The target is an Ig-like domain-containing protein from Nocardia, possibly a single domain of a longer chain. The site, a patch of strands and adjoining loops, was approached with a 116-residue nanobody, numbered sequentially here. All structures and binding effects below were computed, not measured.

Target sequence: MRIGYIASACLLLAATSVGQALCSGSAAAATPSNCTSSLVGRGAMAYCADSNGGSYRATAICVSFDGTQQIPRSAPNWVYDGSSLVTCPEFTVETTAGIETRDY

Starting nanobody: QVQLVESGGGLVRTGGSLRLSCAASGSISSMNIMKWYRQAPGLQREWIATIFINGFTAYASSVEGRFTGSRENEETVYLYLNNLEPEDTAVYYCEVLLVDLDEYYWGQGTQVTVSS

Backbone model:
């Protein structure tokens, strides 16, 4: 038996009631929107004005000083609001800022 | 302690070409990385290219194939702008990172205007 309906806050009633329904809804989470990213310091920052129940994190492409190695980095934590920051490791330089998003 | 001067901007028609220069003076070291950015009115500054210590150059996808960066020496890099489009109109800036000192310096920019 599943529970998870939108709009019906709830139900599941007892004994044979079912209202079968049974429903309880929850709004589905969605991908964050109104997102921006930029290079900041030795890394990158990401921000989404609307998380929509999802989460996001900053990414950067970090490149060795001689240009021969590209090292993608993502912020270690996903956030639901506020800024996300990622830092490039020593002996690399930041070149591209980005954002990863997800609907949870 | 380091000053950067961009030059070579100007007005060109669509399809035209320009060469931008970024020249450093002062206490520059050979361990430096130079980057090119641009900023059109009302937009965020956009990274365009990074010219590494050994002259290898990485490009943003928006300009790859049309722009070429090169390093003349420790103090001077160029950005060759080819097949220019009106969307390339912006102030172009260079930045230098002195990797041994972890110091960043910026130039004042040079205007590129592409007319149709």
């Amino acid at each position: 038996m599943r529970i998870g309906y939108i709009a019906s806050a709830c139900l599941l009633l007892a004994a044979t009631s079912v209202g079968q329904a049974l429903c309880s809804g929850s709004a589905a989470a969605a991908t964050p929107s109104n997102c921006t990213s930029s290079l900041v310091g030795r890394g990158a920052m990401a921000y989404c004005a609307d998380s929509n129940g999802g989460s996001y994190r900053a990414t950067a492409i970090c490149v060795s000083f001689d240009g021969t190695q590209q090292i993608p980095r993502s912020a270690p934590n996903w956030v639901y609001d506020g800024s996300s920051l990622v830092t490039c490791p020593e002996f690399t330089v930041e070149t591209t800022a980005g954002i990863e998003t997800r609907d949870y | 302690q380091v000053q950067l001067v961009e030059s070579g901007g100007g007005l060109v028609r669509t399809g035209g070409s320009l060469r931008l220069s970024c020249a450093a003076s002062g206490s520059i070291s050979s361990m430096n990385i130079m980057k090119w950015y641009r900023q059109a009115p009302g937009l965020q500054r956009e990274w365009i290219a990074t010219i590494f210590i050994n002259g290898f150059t990485a490009y943003a996808s928006s300009v790859e194939g049309r722009f070429t960066g090169s390093r003349e020496n420790e103090e001077t890099v160029y950005l060759y702008l080819n097949n220019l489009e009106p969307e390339d109109t912006a102030v172009y800036y260079c930045e230098v990172l002195l990797v041994d000192l972890d110091e960043y310096y910026w130039g004042q920019g040079t205007q590129v205007t592409v007319s149709s």

The site included the target's strand residues L39, V63 and V93 to T95, and its loop residues R42, F65 to T68 and F91. Each round substituted nanobody residues in the baseline, the best design up to that point.

Round 1 tried F52L/F56G/V99P. In CDR2, F52 had lain against target V63, F65, D66, G67 and V93, and F56 against G67, while V99 in CDR3 touched F65. Predicted binding was weaker. No reliable binding arrangement emerged, perhaps because removing both rings left too little surface to cover the loop.

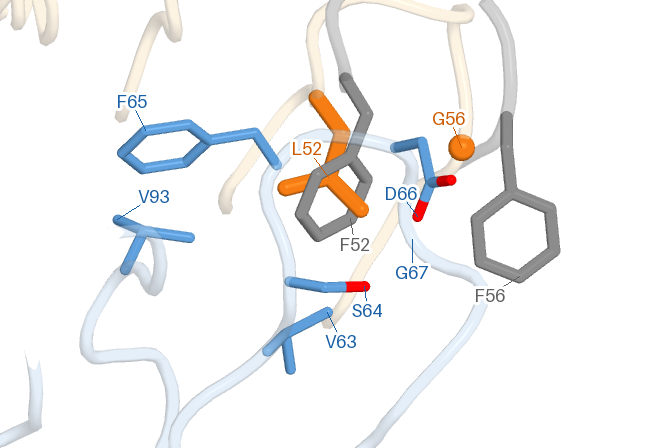
F52L and F56G near target V63 to G67 and V93, with old side chains gray, new ones orange and target residues blue. Throughout, dashed lines are the polar contacts of just the one model drawn; the description keeps to bonds found in a majority of the models.

Round 2 made F52Y/A58S in CDR2, changing the same ring and an alanine with no steady target contact. The pair was predicted to improve binding and became the baseline. Y52 kept the packing and added a hydrogen bond to target T95, which S58 grazed, while nanobody F56 reached target T68. The tyrosine hydroxyl was the likelier contributor, although it was not tested alone.

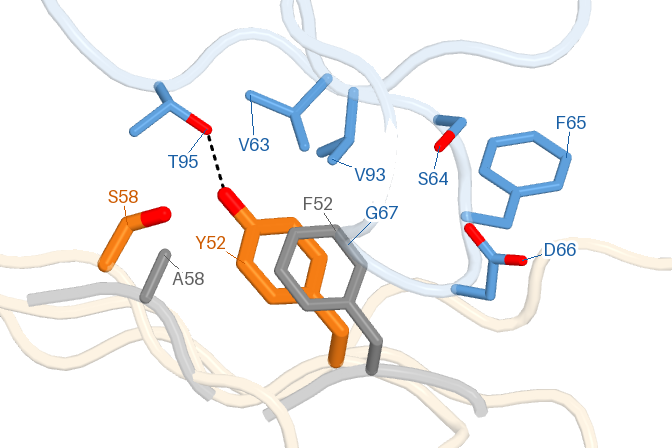
F52Y and A58S beside target V63 to G67, V93 and T95.

In round 3, F56R/L97F/D102Y replaced the ring on target G67 and T68, a CDR3 leucine on V93, and a CDR3 aspartate salt-bridged to R42. The modelled interface improved, and all three were carried forward. R56 kept the old contacts, F97 met target F65, and Y102 lay against R42 and F65 while hydrogen-bonding to the F91 backbone. Aromatic packing may have outweighed the lost salt bridge, nanobody Y104's lost hydrogen bond to R42, and the approach of nanobody E95 to the like-charged target E94.

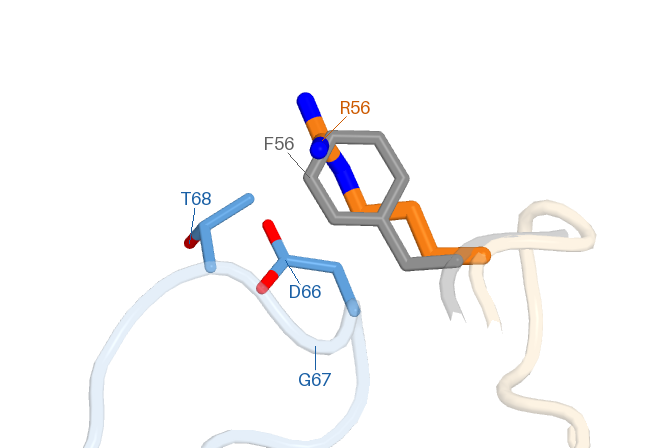
F56R near target D66, G67 and T68.

Round 4 introduced I33Y/N54R. I33 in CDR1 had rested on target F65 and V93, and N54 in CDR2 had hydrogen-bonded to the D66 backbone. This was predicted to be severely damaging. The model found no dependable placement, possibly because tyrosine crowded the space that isoleucine had filled.

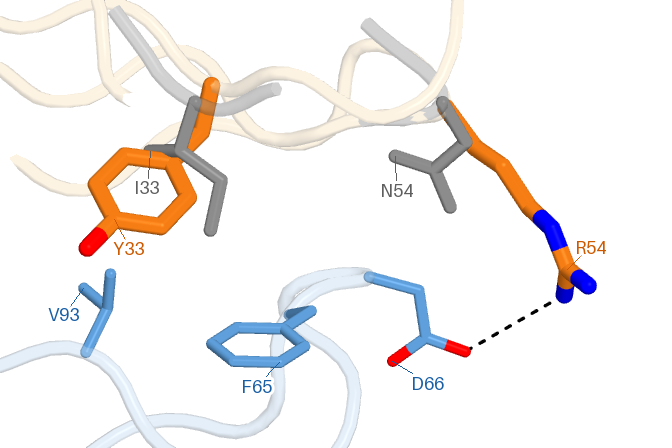
I33Y and N54R by target F65, D66 and V93.

Round 5 altered CDR3 with V99Y/Y102W/Y104F. V99 had touched target F65, Y102 had engaged R42, F65 and F91, and Y104 had contacted R42 and hydrogen-bonded to E94. The variant was predicted to bind far more weakly. Y99 still met F65, but W102 retained only R42 and F104 disengaged. Nanobody I53 also lost its backbone hydrogen bond to F65, suggesting that added bulk had disturbed the neighbouring CDR2.

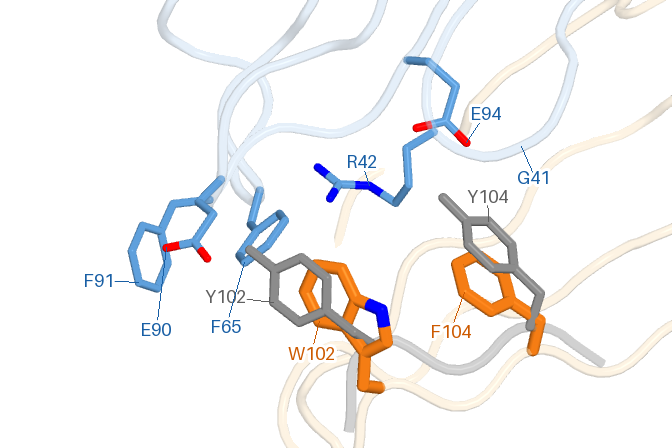
Y102W and Y104F near target R42, F65, F91 and E94.

Round 6, I33N/F97E/Y102V, changed three residues that all leaned on target F65. Predicted binding was much weaker. No trustworthy complex was obtained, plausibly because an amide, a carboxylate and a short valine made poor surroundings for a phenyl ring.

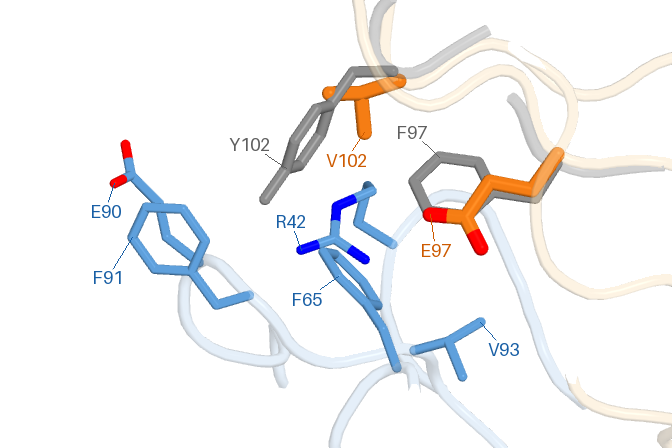
Y102V and F97E, laid onto the earlier design's pose, near target R42, F65, F91 and V93.

Y52F/N54R/R56G, in round 7, changed the CDR2 residues lining target F65 to T68. The set was predicted to impair binding. F52 no longer touched F65, neither R54 nor G56 held a steady contact, and nanobody I53 lost its backbone bond. The hold on this loop had apparently loosened as a whole.

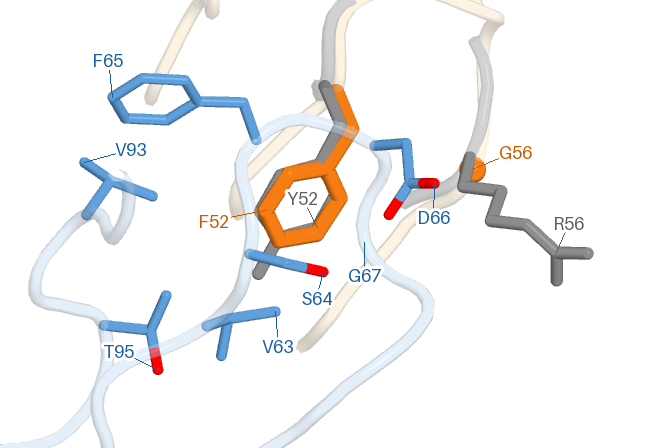
Y52F and R56G beside target V63 to G67, V93 and T95.

Round 8 combined I33M/Y52R, at two positions that shared target F65 and V93. The modelled interface deteriorated sharply. The nanobody could not be placed with confidence. Long, flexible side chains, one of them charged, probably fitted this nonpolar patch less well than a branched residue and a ring.

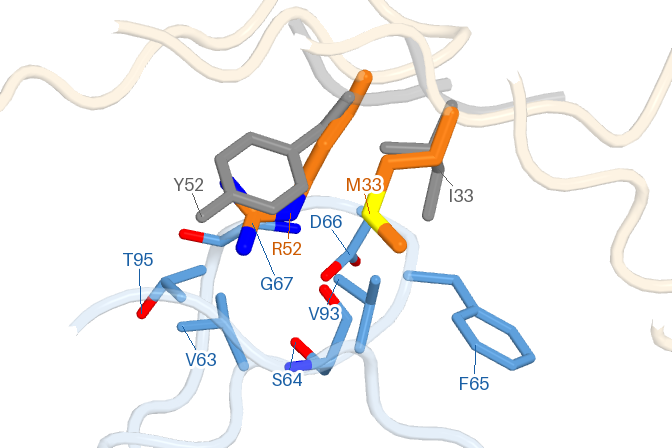
Y52R and I33M, laid onto the earlier design's pose, near target V63 to G67 and V93.

Round 9 tested N54R/Y102D, replacing the residues hydrogen-bonded to the backbones of target D66 and F91. The pair was predicted to be tolerated, with no clear gain, so the baseline stayed. R54 formed a salt bridge with target D66, and D102 one with R42. Charge pairing seemed to compensate for the lost contacts, hinting that N54R was not the main trouble in round 4.

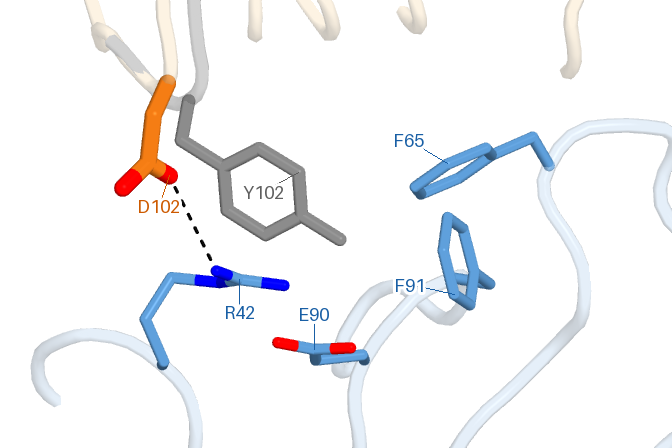
Y102D near target R42, F65 and F91.

In round 10, Y52M/F97I/Y102R removed three rings that had bordered target F65. A large loss of binding was predicted. The nanobody shifted, leaving M52 on target V63 and T95, I97 on V93 and R102 on F65, while nanobody I53 lost its backbone bond. The rings may have fixed the orientation, and arginine was an unlikely partner for the positive R42.

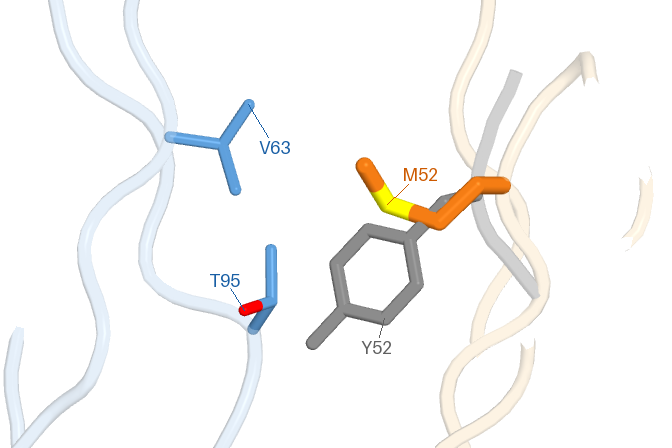
Y52M near target V63 and T95, with the old binder laid onto the new pose.

Round 11 applied Y102V/Y104F to the tyrosines that flanked target R42 and hydrogen-bonded to F91 and E94. The design was predicted to bind more weakly. V102 made no lasting contact, F104 kept only R42, and nanobody F97 left target F65. Neither new side chain could hydrogen-bond, which probably contributed.

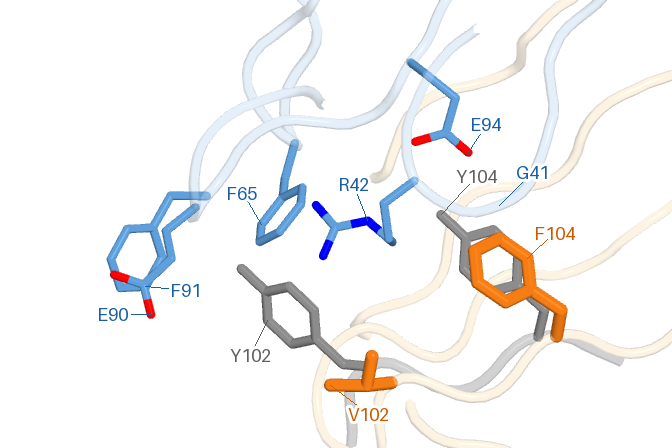
Y102V and Y104F near target R42, F65, F91 and E94.

Round 12 brought I33P/I53Y. I33 had touched target F65 and V93, while I53 in CDR2 packed against F65 and paired with its backbone. The substitutions were predicted to impair binding greatly. Those contacts nevertheless survived, and Y53 added target D66, so the contacts did not explain the result. Proline may have strained CDR1.

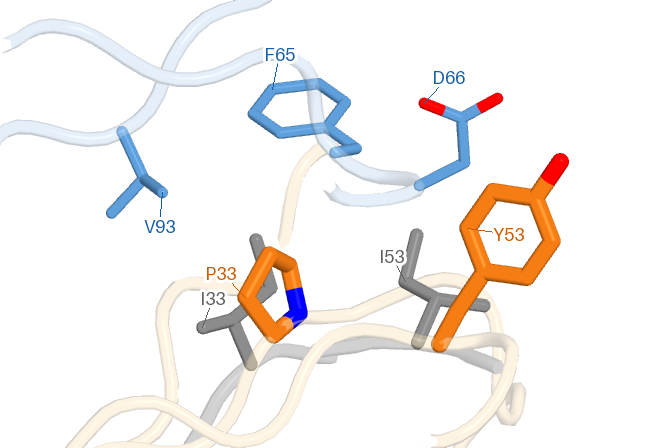
I33P and I53Y by target F65, D66 and V93.

Round 13 made M31S/M34R in CDR1 together with T57V in CDR2, none of which had steadily touched the target. This was predicted to be advantageous, and the variant became the baseline. The new residues also stayed clear, but nanobody I53 gained target D66 and F97 gained V93. An indirect adjustment of the loops was possible, though no single substitution could be credited.

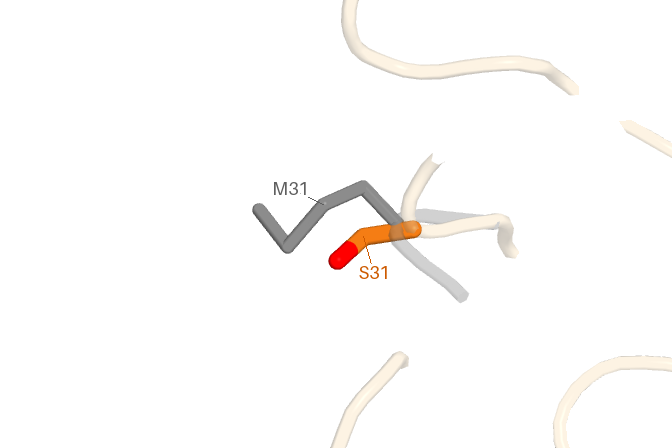
M31S, with no target residue close enough to be drawn.

Round 14 tried Y52L/R56Y/V99P. Y52 had spanned target V63, F65 to G67, V93 and T95, with R56 on G67 and V99 on F65. Predicted binding weakened. In a shifted arrangement, L52 touched only T95, Y56 had no steady partner, and P99 stayed on F65, while nanobody I53 lost its backbone bond. As with methionine, a residue without a ring at 52 seemed unable to hold the loop in place.

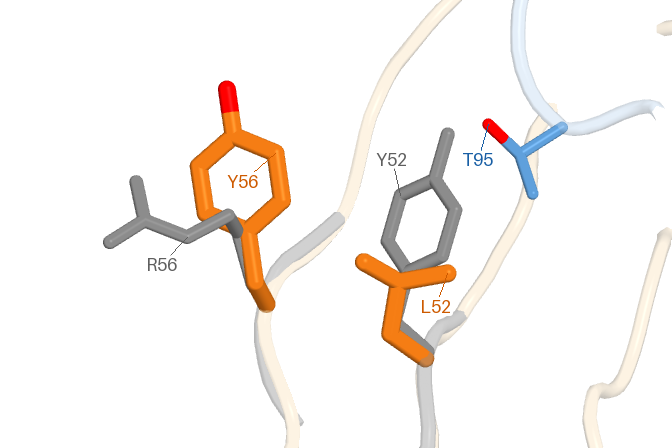
Y52L and R56Y near target T95, with the old binder laid onto the new pose.

In round 15, Y52F/N54R/Y102D replaced residues hydrogen-bonded to target T95, D66 and F91, respectively. The modelled interface deteriorated. F52 packed broadly without the hydrogen bond, R54 only brushed D66, and D102 paired with R42. Since N54R/Y102D had been neutral on the earlier baseline, the missing hydroxyl at 52 was a reasonable suspect.

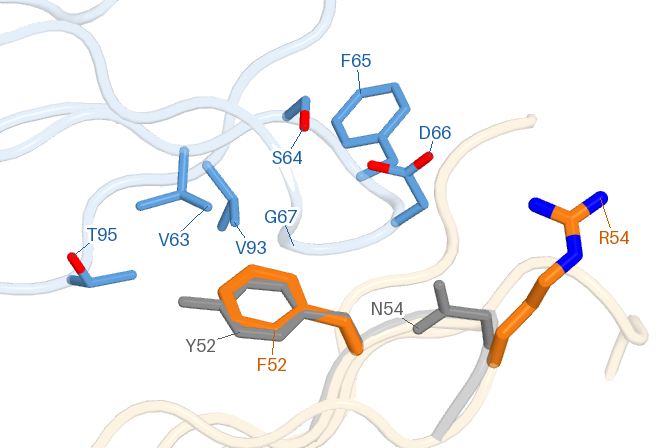
Y52F and N54R beside target V63 to G67, V93 and T95.

Round 16 used T50I/Y52E/Y102A. T50 in CDR2 had grazed target T95, Y52 had covered the patch around V63 and V93, and Y102 had met R42 and F91. The combination was predicted to be highly damaging. No convincing complex formed, perhaps because both rings were gone and a carboxylate faced nonpolar residues and the acidic target D66.

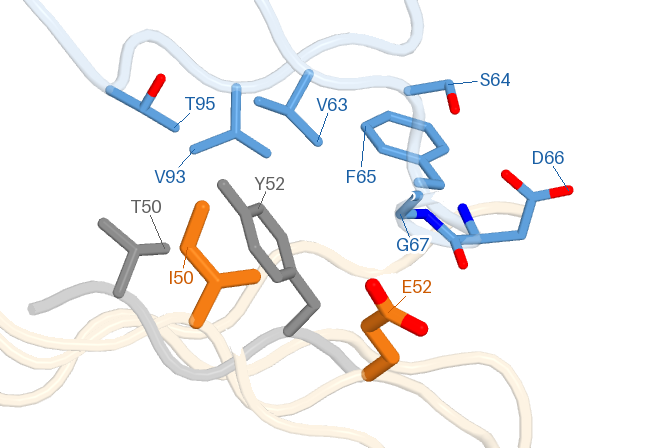
Y52E and T50I near target V63 to G67, V93 and T95.

Round 17 made R56S/Y102I/Y104A. R56 had lain on target G67, and the tyrosines had engaged R42, F91 and E94. Predicted binding was far weaker. S56 only skimmed D66 and G67, I102 and A104 lost steady contact, and the rest of CDR2 loosened. The shorter side chains probably could not reach their partners.

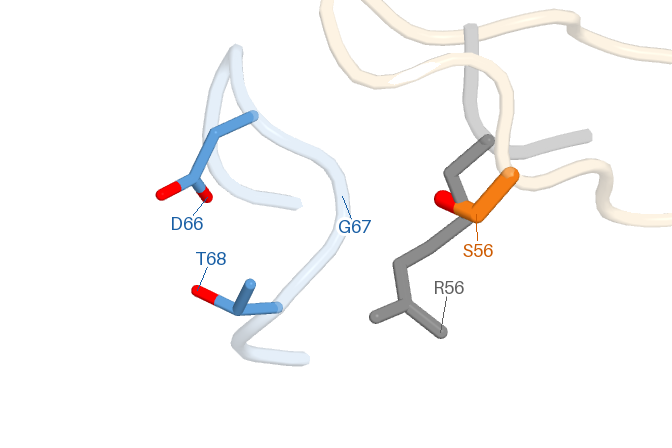
R56S near target D66, G67 and T68.

The best design came from round 13 and carried M31S/M34R/F52Y/F56R/T57V/A58S/L97F/D102Y. It was predicted to bind far more tightly than the starting nanobody, with a confidently modelled interface.

Final nanobody: QVQLVESGGGLVRTGGSLRLSCAASGSISSSNIRKWYRQAPGLQREWIATIYINGRVSYASSVEGRFTGSRENEETVYLYLNNLEPEDTAVYYCEVFLVDLYEYYWGQGTQVTVSS

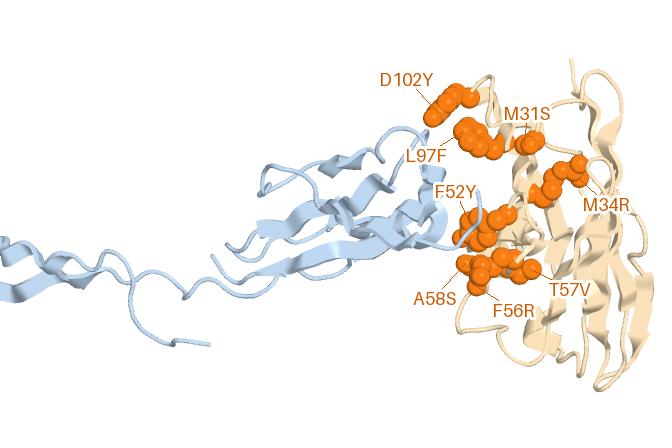
The whole final complex, with the target pale blue, the binder pale orange and side chains that differ from the start as orange spheres.

The predictions favored nonpolar cover for target F65 and V93, supplied by nanobody I33 and F97, with V99 also on F65. They favored an aromatic at nanobody 52, preferably tyrosine to reach target T95, and preservation of the backbone bond from I53 to target F65. At target R42 they favored nanobody Y102 and Y104, which also hydrogen-bonded to F91 and E94, although aspartate at 102 was tolerated alongside N54R. Nanobody K35's salt bridge to target E94 and framework Y37 and W47 on target L39 completed the interface but were never varied.

The models disfavored every variant that replaced nanobody I33, removed the ring at 52, put a small nonpolar residue at 102 or replaced Y104. Because substitutions always came in groups, these patterns were firmer than any verdict on a single residue.